# Mutating a minibinder against YhbY

A lysine, long and positively charged, sits in a loop between a strand and a helix of the target, the ribosome assembly protein YhbY from Methanobacteriaceae. An 83-residue minibinder pairs its first strand with that target strand and brings its second helix up to the loop.

The target sequence: MNQASSALTINIGKSGVNDNVIEEIKRQLKSNEIVRLKFAKSIAKNKDDYISNIVSKTKSNLIDVRGHVAIIYKKKS

The starting binder: MVLIYFIKKEELEEALREIREAAKPYGGDEIVAIRHEVLGEEVRLIVEIKRPKGMSERKFRRVEARLADEIHDIVERVEEKYQ

Predicted structure:
């Protein structure tokens, strides 16, 4: 549950990255140090832009990208 | 495994129905638990895939992966349908 291949995935769909998505990522990073993000096929071409936005707003770090999945990390306090 | 989606309110009924149908061959409510929370015009949809009583860990990992892919496809299709 606390590994890079964690069982929890937040899916980014057609609505993209809005406040609801950002708040959920923040909440999950507080509970875990690693969060897996999966980008819907329809938006995957913009994945890099979405990742940059997410990392900036959540103050996390990108640690891996494979296909339509990004893994981000934030050390717990 | 926990899958979290943000979908529109009008997409919820169809997503729930199709996810439940996809889960039936593998155990229905024993393998998939679905919760949701309305957040204005969106819904936070939470889908948990959990191992049913009597299913081996090895079989569960295969079924879990297949079911997750099916659920991803369902949600993407529903979102495309409603914009």

Nothing here is measured: all structures and outcomes are computed predictions. Each round mutates the incumbent, the best binder so far.

## Round 1

Is the V2→A/E42→I variant a weaker or stronger partner for the target?

Much weaker, the prediction says. Alanine keeps valine's backbone pairing and its contact with target L8, while isoleucine loses glutamate's hydrogen bonds to target N18 and N20. That loss is the likelier cause, though neither mutation is tested alone.

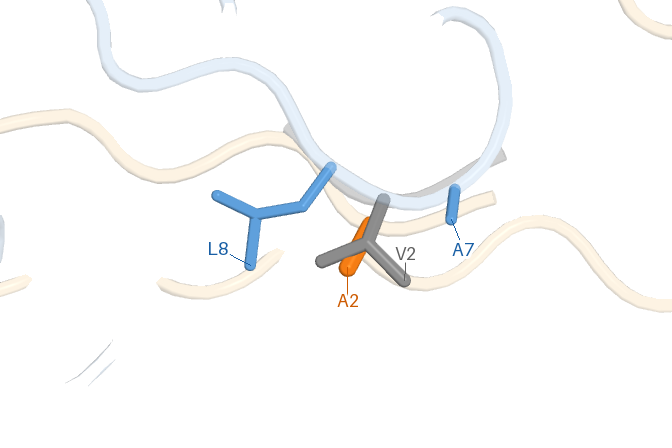
V2→A near target A7 and L8, with the old side chain gray, the new one orange and target residues blue. Here and below, any dashes link polar atoms that lie close in one sampled model; the text follows the consensus of the predictions, so the two can differ.

## Round 2

Does I4→M strengthen, weaken or preserve binding?

It roughly preserves predicted binding, and I4 stays. Methionine maintains the strand pairing and rests against target I10 and E24, though no longer L8. Another sizeable, nonpolar side chain seems acceptable here.

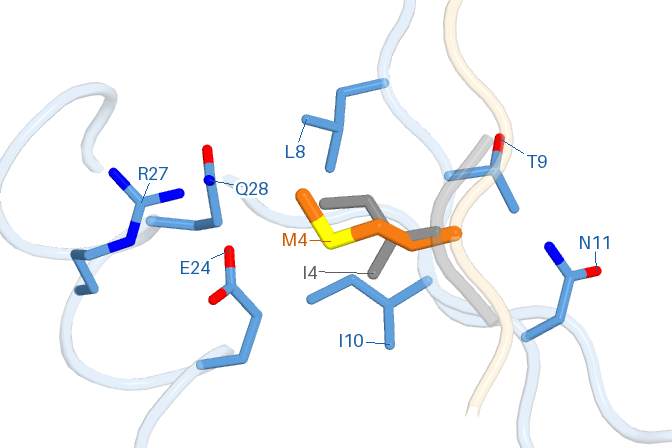
I4→M among target L8, I10 and E24.

## Round 3

Should I expect E79→K to leave binding intact, or change it?

Expect a large change for the worse. The glutamate, on the binder's second helix, lies against target K14; lysine finds no lasting contact, plausibly because like charges repel. Binder E76 also lets go of target K41.

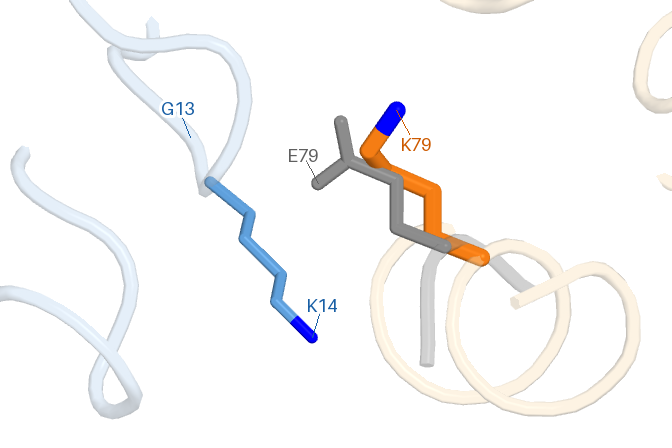
E79→K near target G13 and K14.

## Round 4

How does the R44→E variant bind compared with the incumbent?

About equally, as modelled, so R44 stays. This third-strand arginine forms a salt bridge with target E24 but sits near the positive target R27. Glutamate instead faces a like charge in E24. With mixed charges nearby, perhaps neither sign has an advantage.

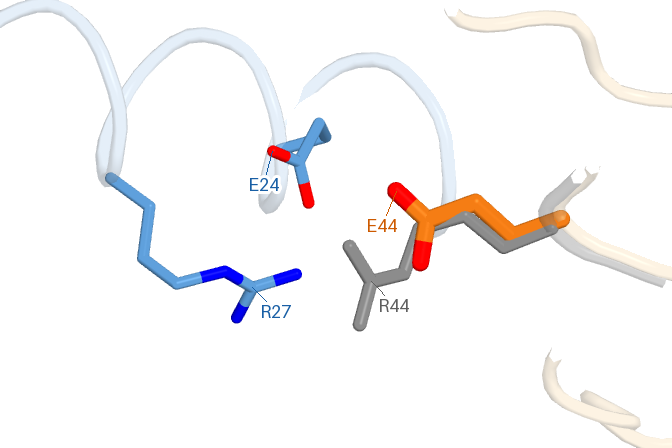
R44→E beside target E24 and R27.

## Round 5

Does M1→A/I4→T make a weaker or stronger partner?

A weaker one, by prediction. Alanine only grazes target A7, where methionine rested. Threonine keeps the backbone pairing and target I10 but loses L8 and E24. Less nonpolar packing may explain the decline, and either mutation could contribute.

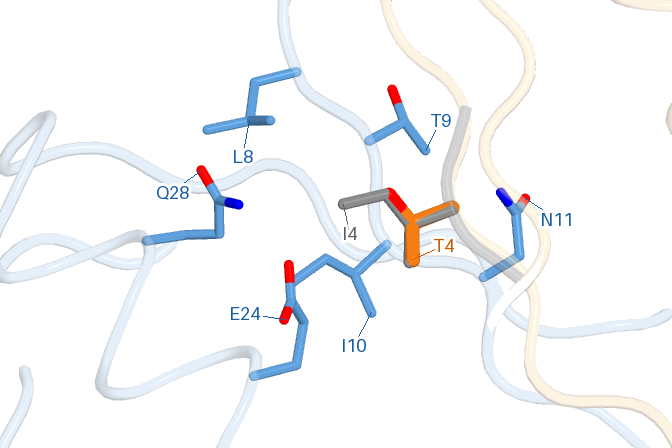
I4→T among target L8, I10 and E24.

## Round 6

What is the best estimate for E79→Y: is binding strengthened, weakened or preserved?

Greatly weakened, by this computed estimate. Tyrosine touches target K14 and adds S15, yet binder E76 loses target K41 and binder L39 loses target N20. An aromatic ring apparently cannot replace a negative charge beside K14.

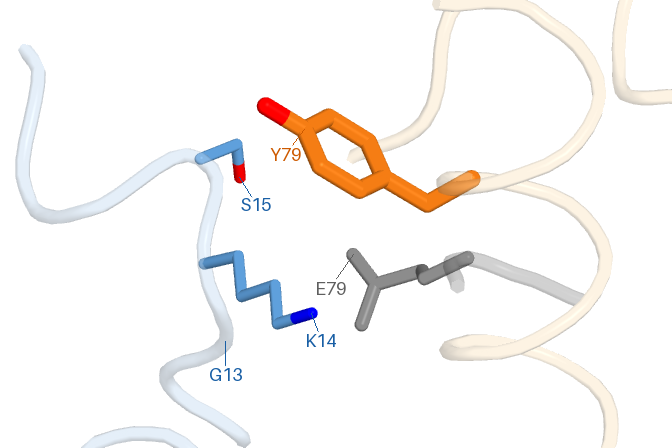
E79→Y near target G13, K14 and S15.

## Round 7

Will E79→D leave binding intact, or change it?

It changes predicted binding for the worse. Aspartate keeps the charge but is one carbon shorter and scarcely reaches target K14. The setback is milder than with lysine or tyrosine, suggesting that both charge and reach matter.

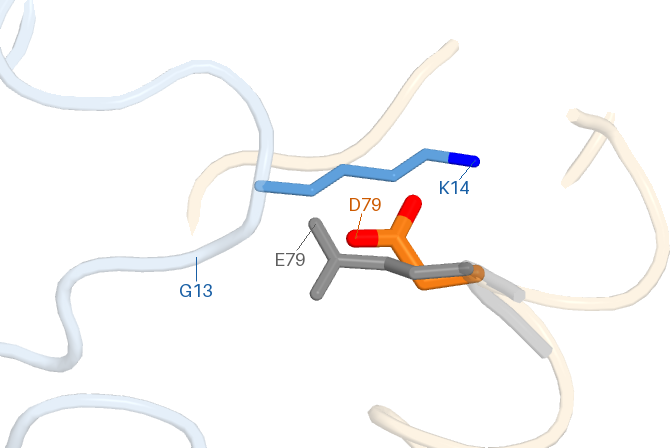
E79→D near target G13 and K14.

## Round 8

How does L3→Y/I4→W compare with the incumbent?

It is predicted to bind far more weakly. Beforehand, binder L3 skims target T9 and N11, while binder I4 nestles against target L8, I10 and E24. The variant cannot be placed reliably, so its contacts are unknown. The bulky rings may crowd the paired strands.

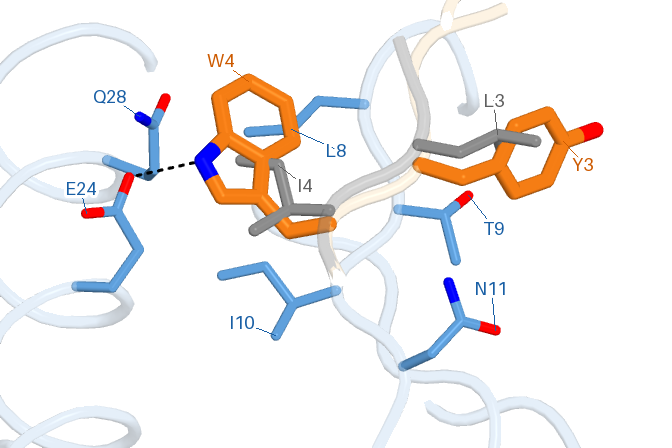
L3→Y/I4→W with target L8, T9, I10, N11 and E24.

## Round 9

Is the M1→N/E76→Y variant a weaker or stronger partner?

Far weaker, as computed. Asparagine retains little of methionine's contact with target A7. Tyrosine leans on target S42, giving up glutamate's contact with A40 and hydrogen bond to the K41 backbone. Binder H72 also loses its hydrogen bond to target N11. The mutations' separate costs are unknown.

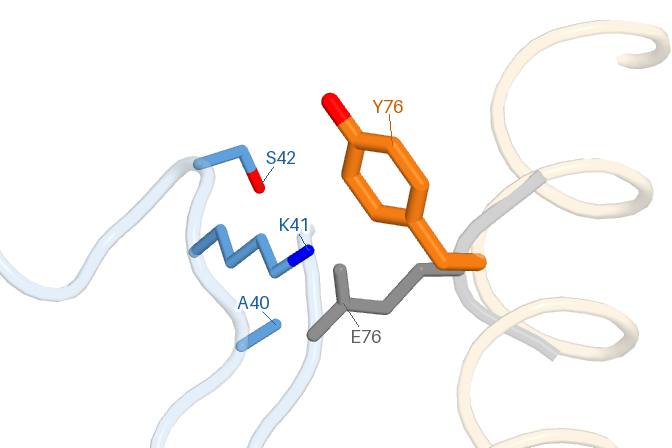
E76→Y near target A40, K41 and S42.

## Round 10

Does K8→E/E76→D strengthen, weaken or preserve binding?

It strengthens predicted binding and becomes the incumbent. Binder position 8, previously without a stable contact, now brushes target S15, while the shorter D76 eases away from target A40 and K41. Binder E79 gains a hydrogen bond to the target K14 backbone, though binder I4 and H72 lose hydrogen bonds to target N11. Extra negative charge may suit the target's lysines, but neither mutation can be credited alone.

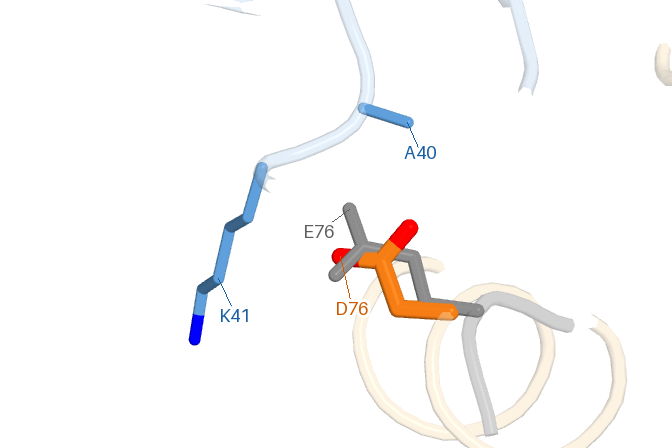
E76→D near target A40 and K41.

## Round 11

Should I expect Y82→H to change binding, or leave it intact?

Expect it to stay about the same, so Y82 remains. Histidine makes a backbone hydrogen bond to target K14 where tyrosine had no persistent contact, but this brings no evident benefit.

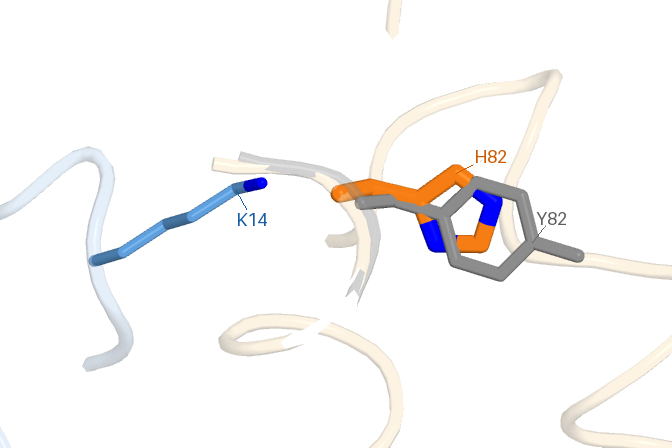
Y82→H beside target K14.

## Round 12

How does the D76→L variant bind relative to the incumbent?

Much more weakly, in the model. Aspartate's light contact with target A40 and K41 disappears, as does binder E79's hydrogen bond to the target K14 backbone. Even a loosely touching acid may be valuable near the positive K41, where leucine offers no attraction of charge.

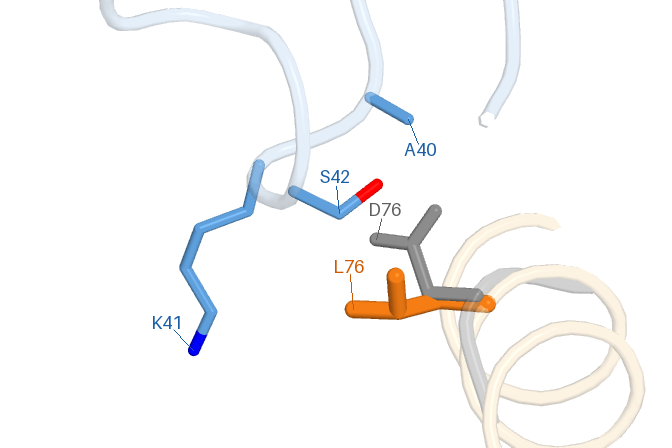
D76→L near target A40, K41 and S42.

## Round 13

Does E42→P/D76→Q give a weaker or stronger partner?

A far weaker one is predicted. Proline touches target N20 but lacks glutamate's hydrogen bonds to N18 and N20. Neutral glutamine only grazes target K41, and binder E79 again loses its bond to the target K14 backbone. Both mutations remove an acid, and either could be responsible.

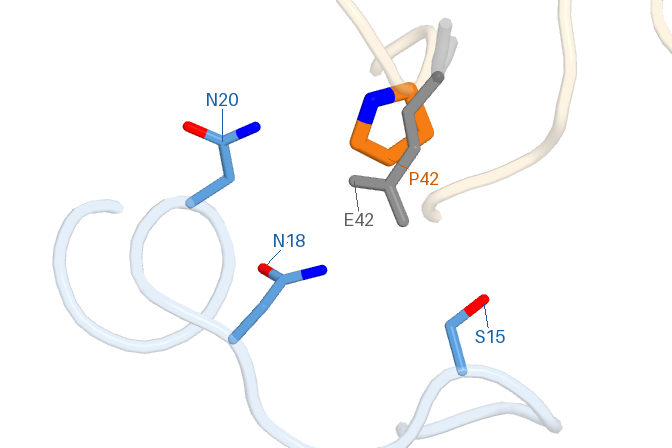
E42→P near target S15, N18 and N20.

## Round 14

What is the best estimate for Y5→F: stronger, weaker or preserved binding?

Stronger, by this computed estimate, and F5 joins E8 and D76 in the incumbent. Both rings lie against target N11, differing only by tyrosine's hydroxyl. The contacts do not explain the gain.

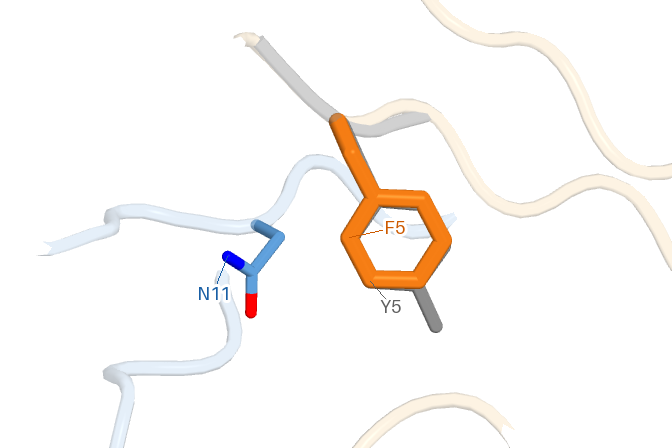
Y5→F beside target N11.

## Round 15

Will V2→I leave binding intact, or change it?

Predicted binding is essentially intact, and V2 stays. Both residues touch target L8 and pair with the backbone of target A7 and T9. Those hydrogen bonds need no side-chain atoms, which may explain the tolerance.

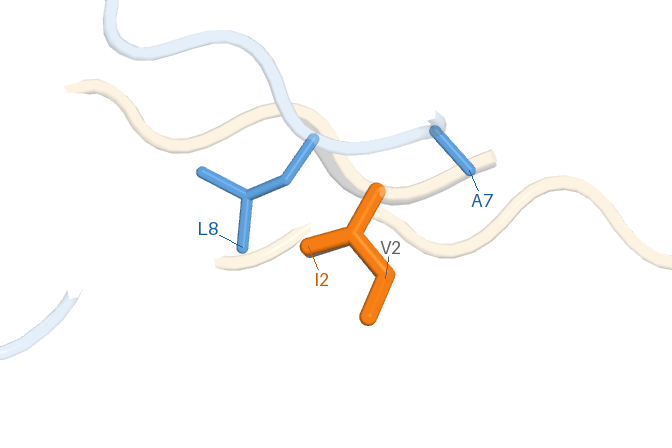
V2→I near target A7 and L8.

## Round 16

How does Y82→H compare with the incumbent now that it carries F5?

It is modelled to bind about as well, and is not adopted. This time tyrosine has the backbone hydrogen bond to target K14, and histidine makes only glancing contact. That bond seems to matter little.

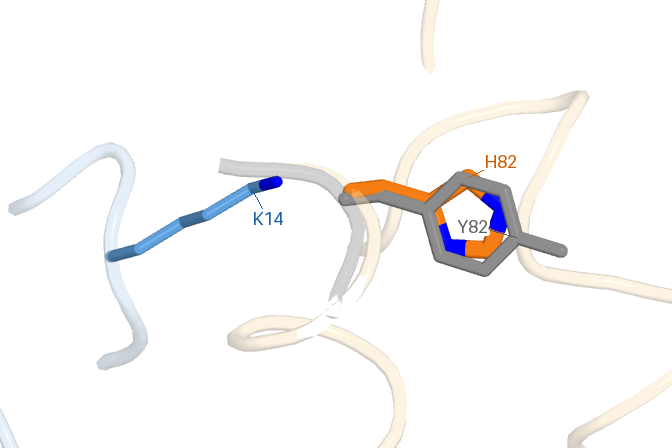
Y82→H beside target K14.

## Round 17

Is the R35→K/Y82→H variant a weaker or stronger partner?

Apparently neither, in the prediction, so the incumbent stands. Binder position 35, on the second strand, has no lasting target contact with either side chain. Histidine retains the backbone hydrogen bond to target K14.

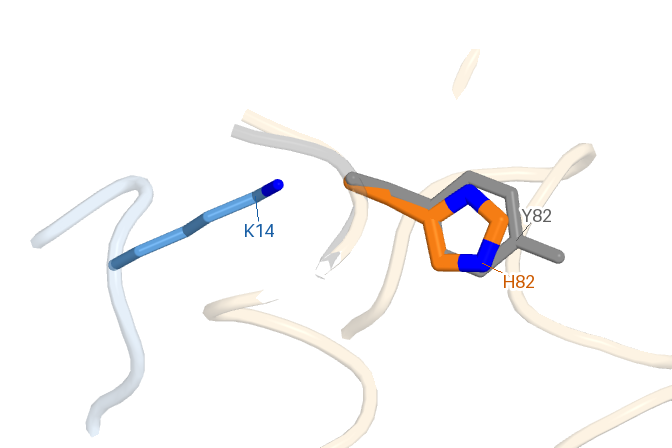
Y82→H next to target K14.

## Round 18

Does E11→R/E79→L strengthen, weaken or preserve binding?

It sharply weakens predicted binding. In the incumbent, binder E8 and E11 form salt bridges with target K14, while binder E79 and Y82 hydrogen-bond to it. All these bonds vanish, and a new salt bridge from binder D69 to target K38 does not compensate. Stripping acids from around K14 probably explains the loss, though each mutation's share is unknown.

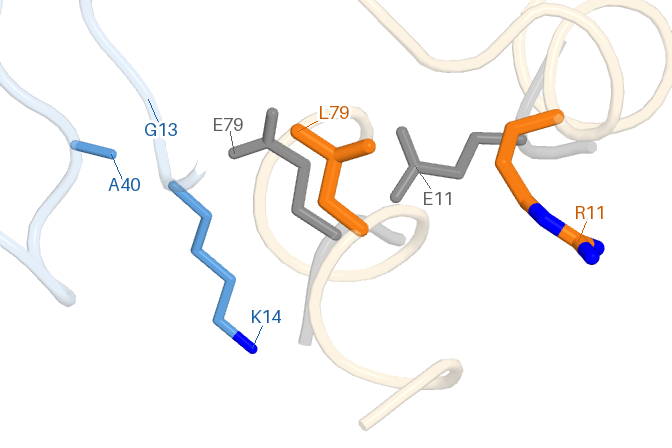
E11→R/E79→L with target G13, K14 and A40.

## Which design comes out best?

The round 14 design, carrying Y5→F/K8→E/E76→D, is predicted to bind better than the start, and its interface is modelled with confidence.

Its sequence: MVLIFFIEKEELEEALREIREAAKPYGGDEIVAIRHEVLGEEVRLIVEIKRPKGMSERKFRRVEARLADEIHDIVDRVEEKYQ

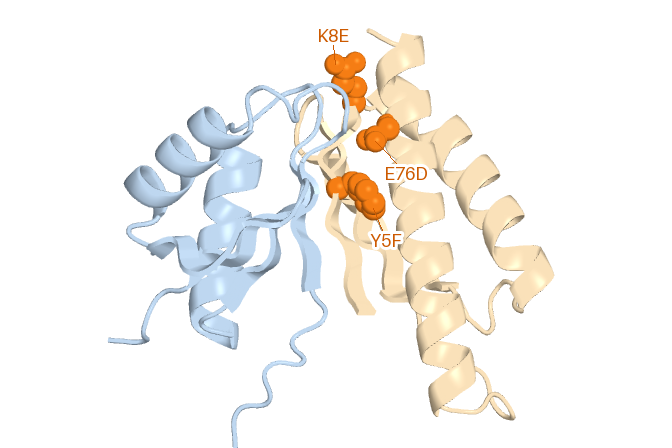
The final complex, with the target pale blue, the binder pale orange and side chains that differ from the start as orange spheres.

## What does this target want from a binder?

The predictions favor a first strand whose backbone pairs with target A7, T9 and N11 through binder positions 2 and 4. Valine or isoleucine suits position 2, and isoleucine or methionine suits position 4. Phenylalanine is preferred to tyrosine at position 5. Binder F6 lies against the target helix but is never varied.

They also favor acids facing the target's lysines. Around target K14, that means glutamate at binder position 79, where even aspartate falls short, with likely support from binder E8 and E11. Near target K41, aspartate at binder position 76 does far better than leucine. Binder E42 appears worth keeping for its hydrogen bonds to target N18 and N20, whereas binder positions 35, 44 and 82 tolerate the mutations tried.

The predictions argue most directly against removing the negative charge at binder positions 76 and 79. On the less certain evidence of paired mutations, they also discourage threonine at position 4, bulky rings at 3 and 4 together, and nonpolar residues at 42.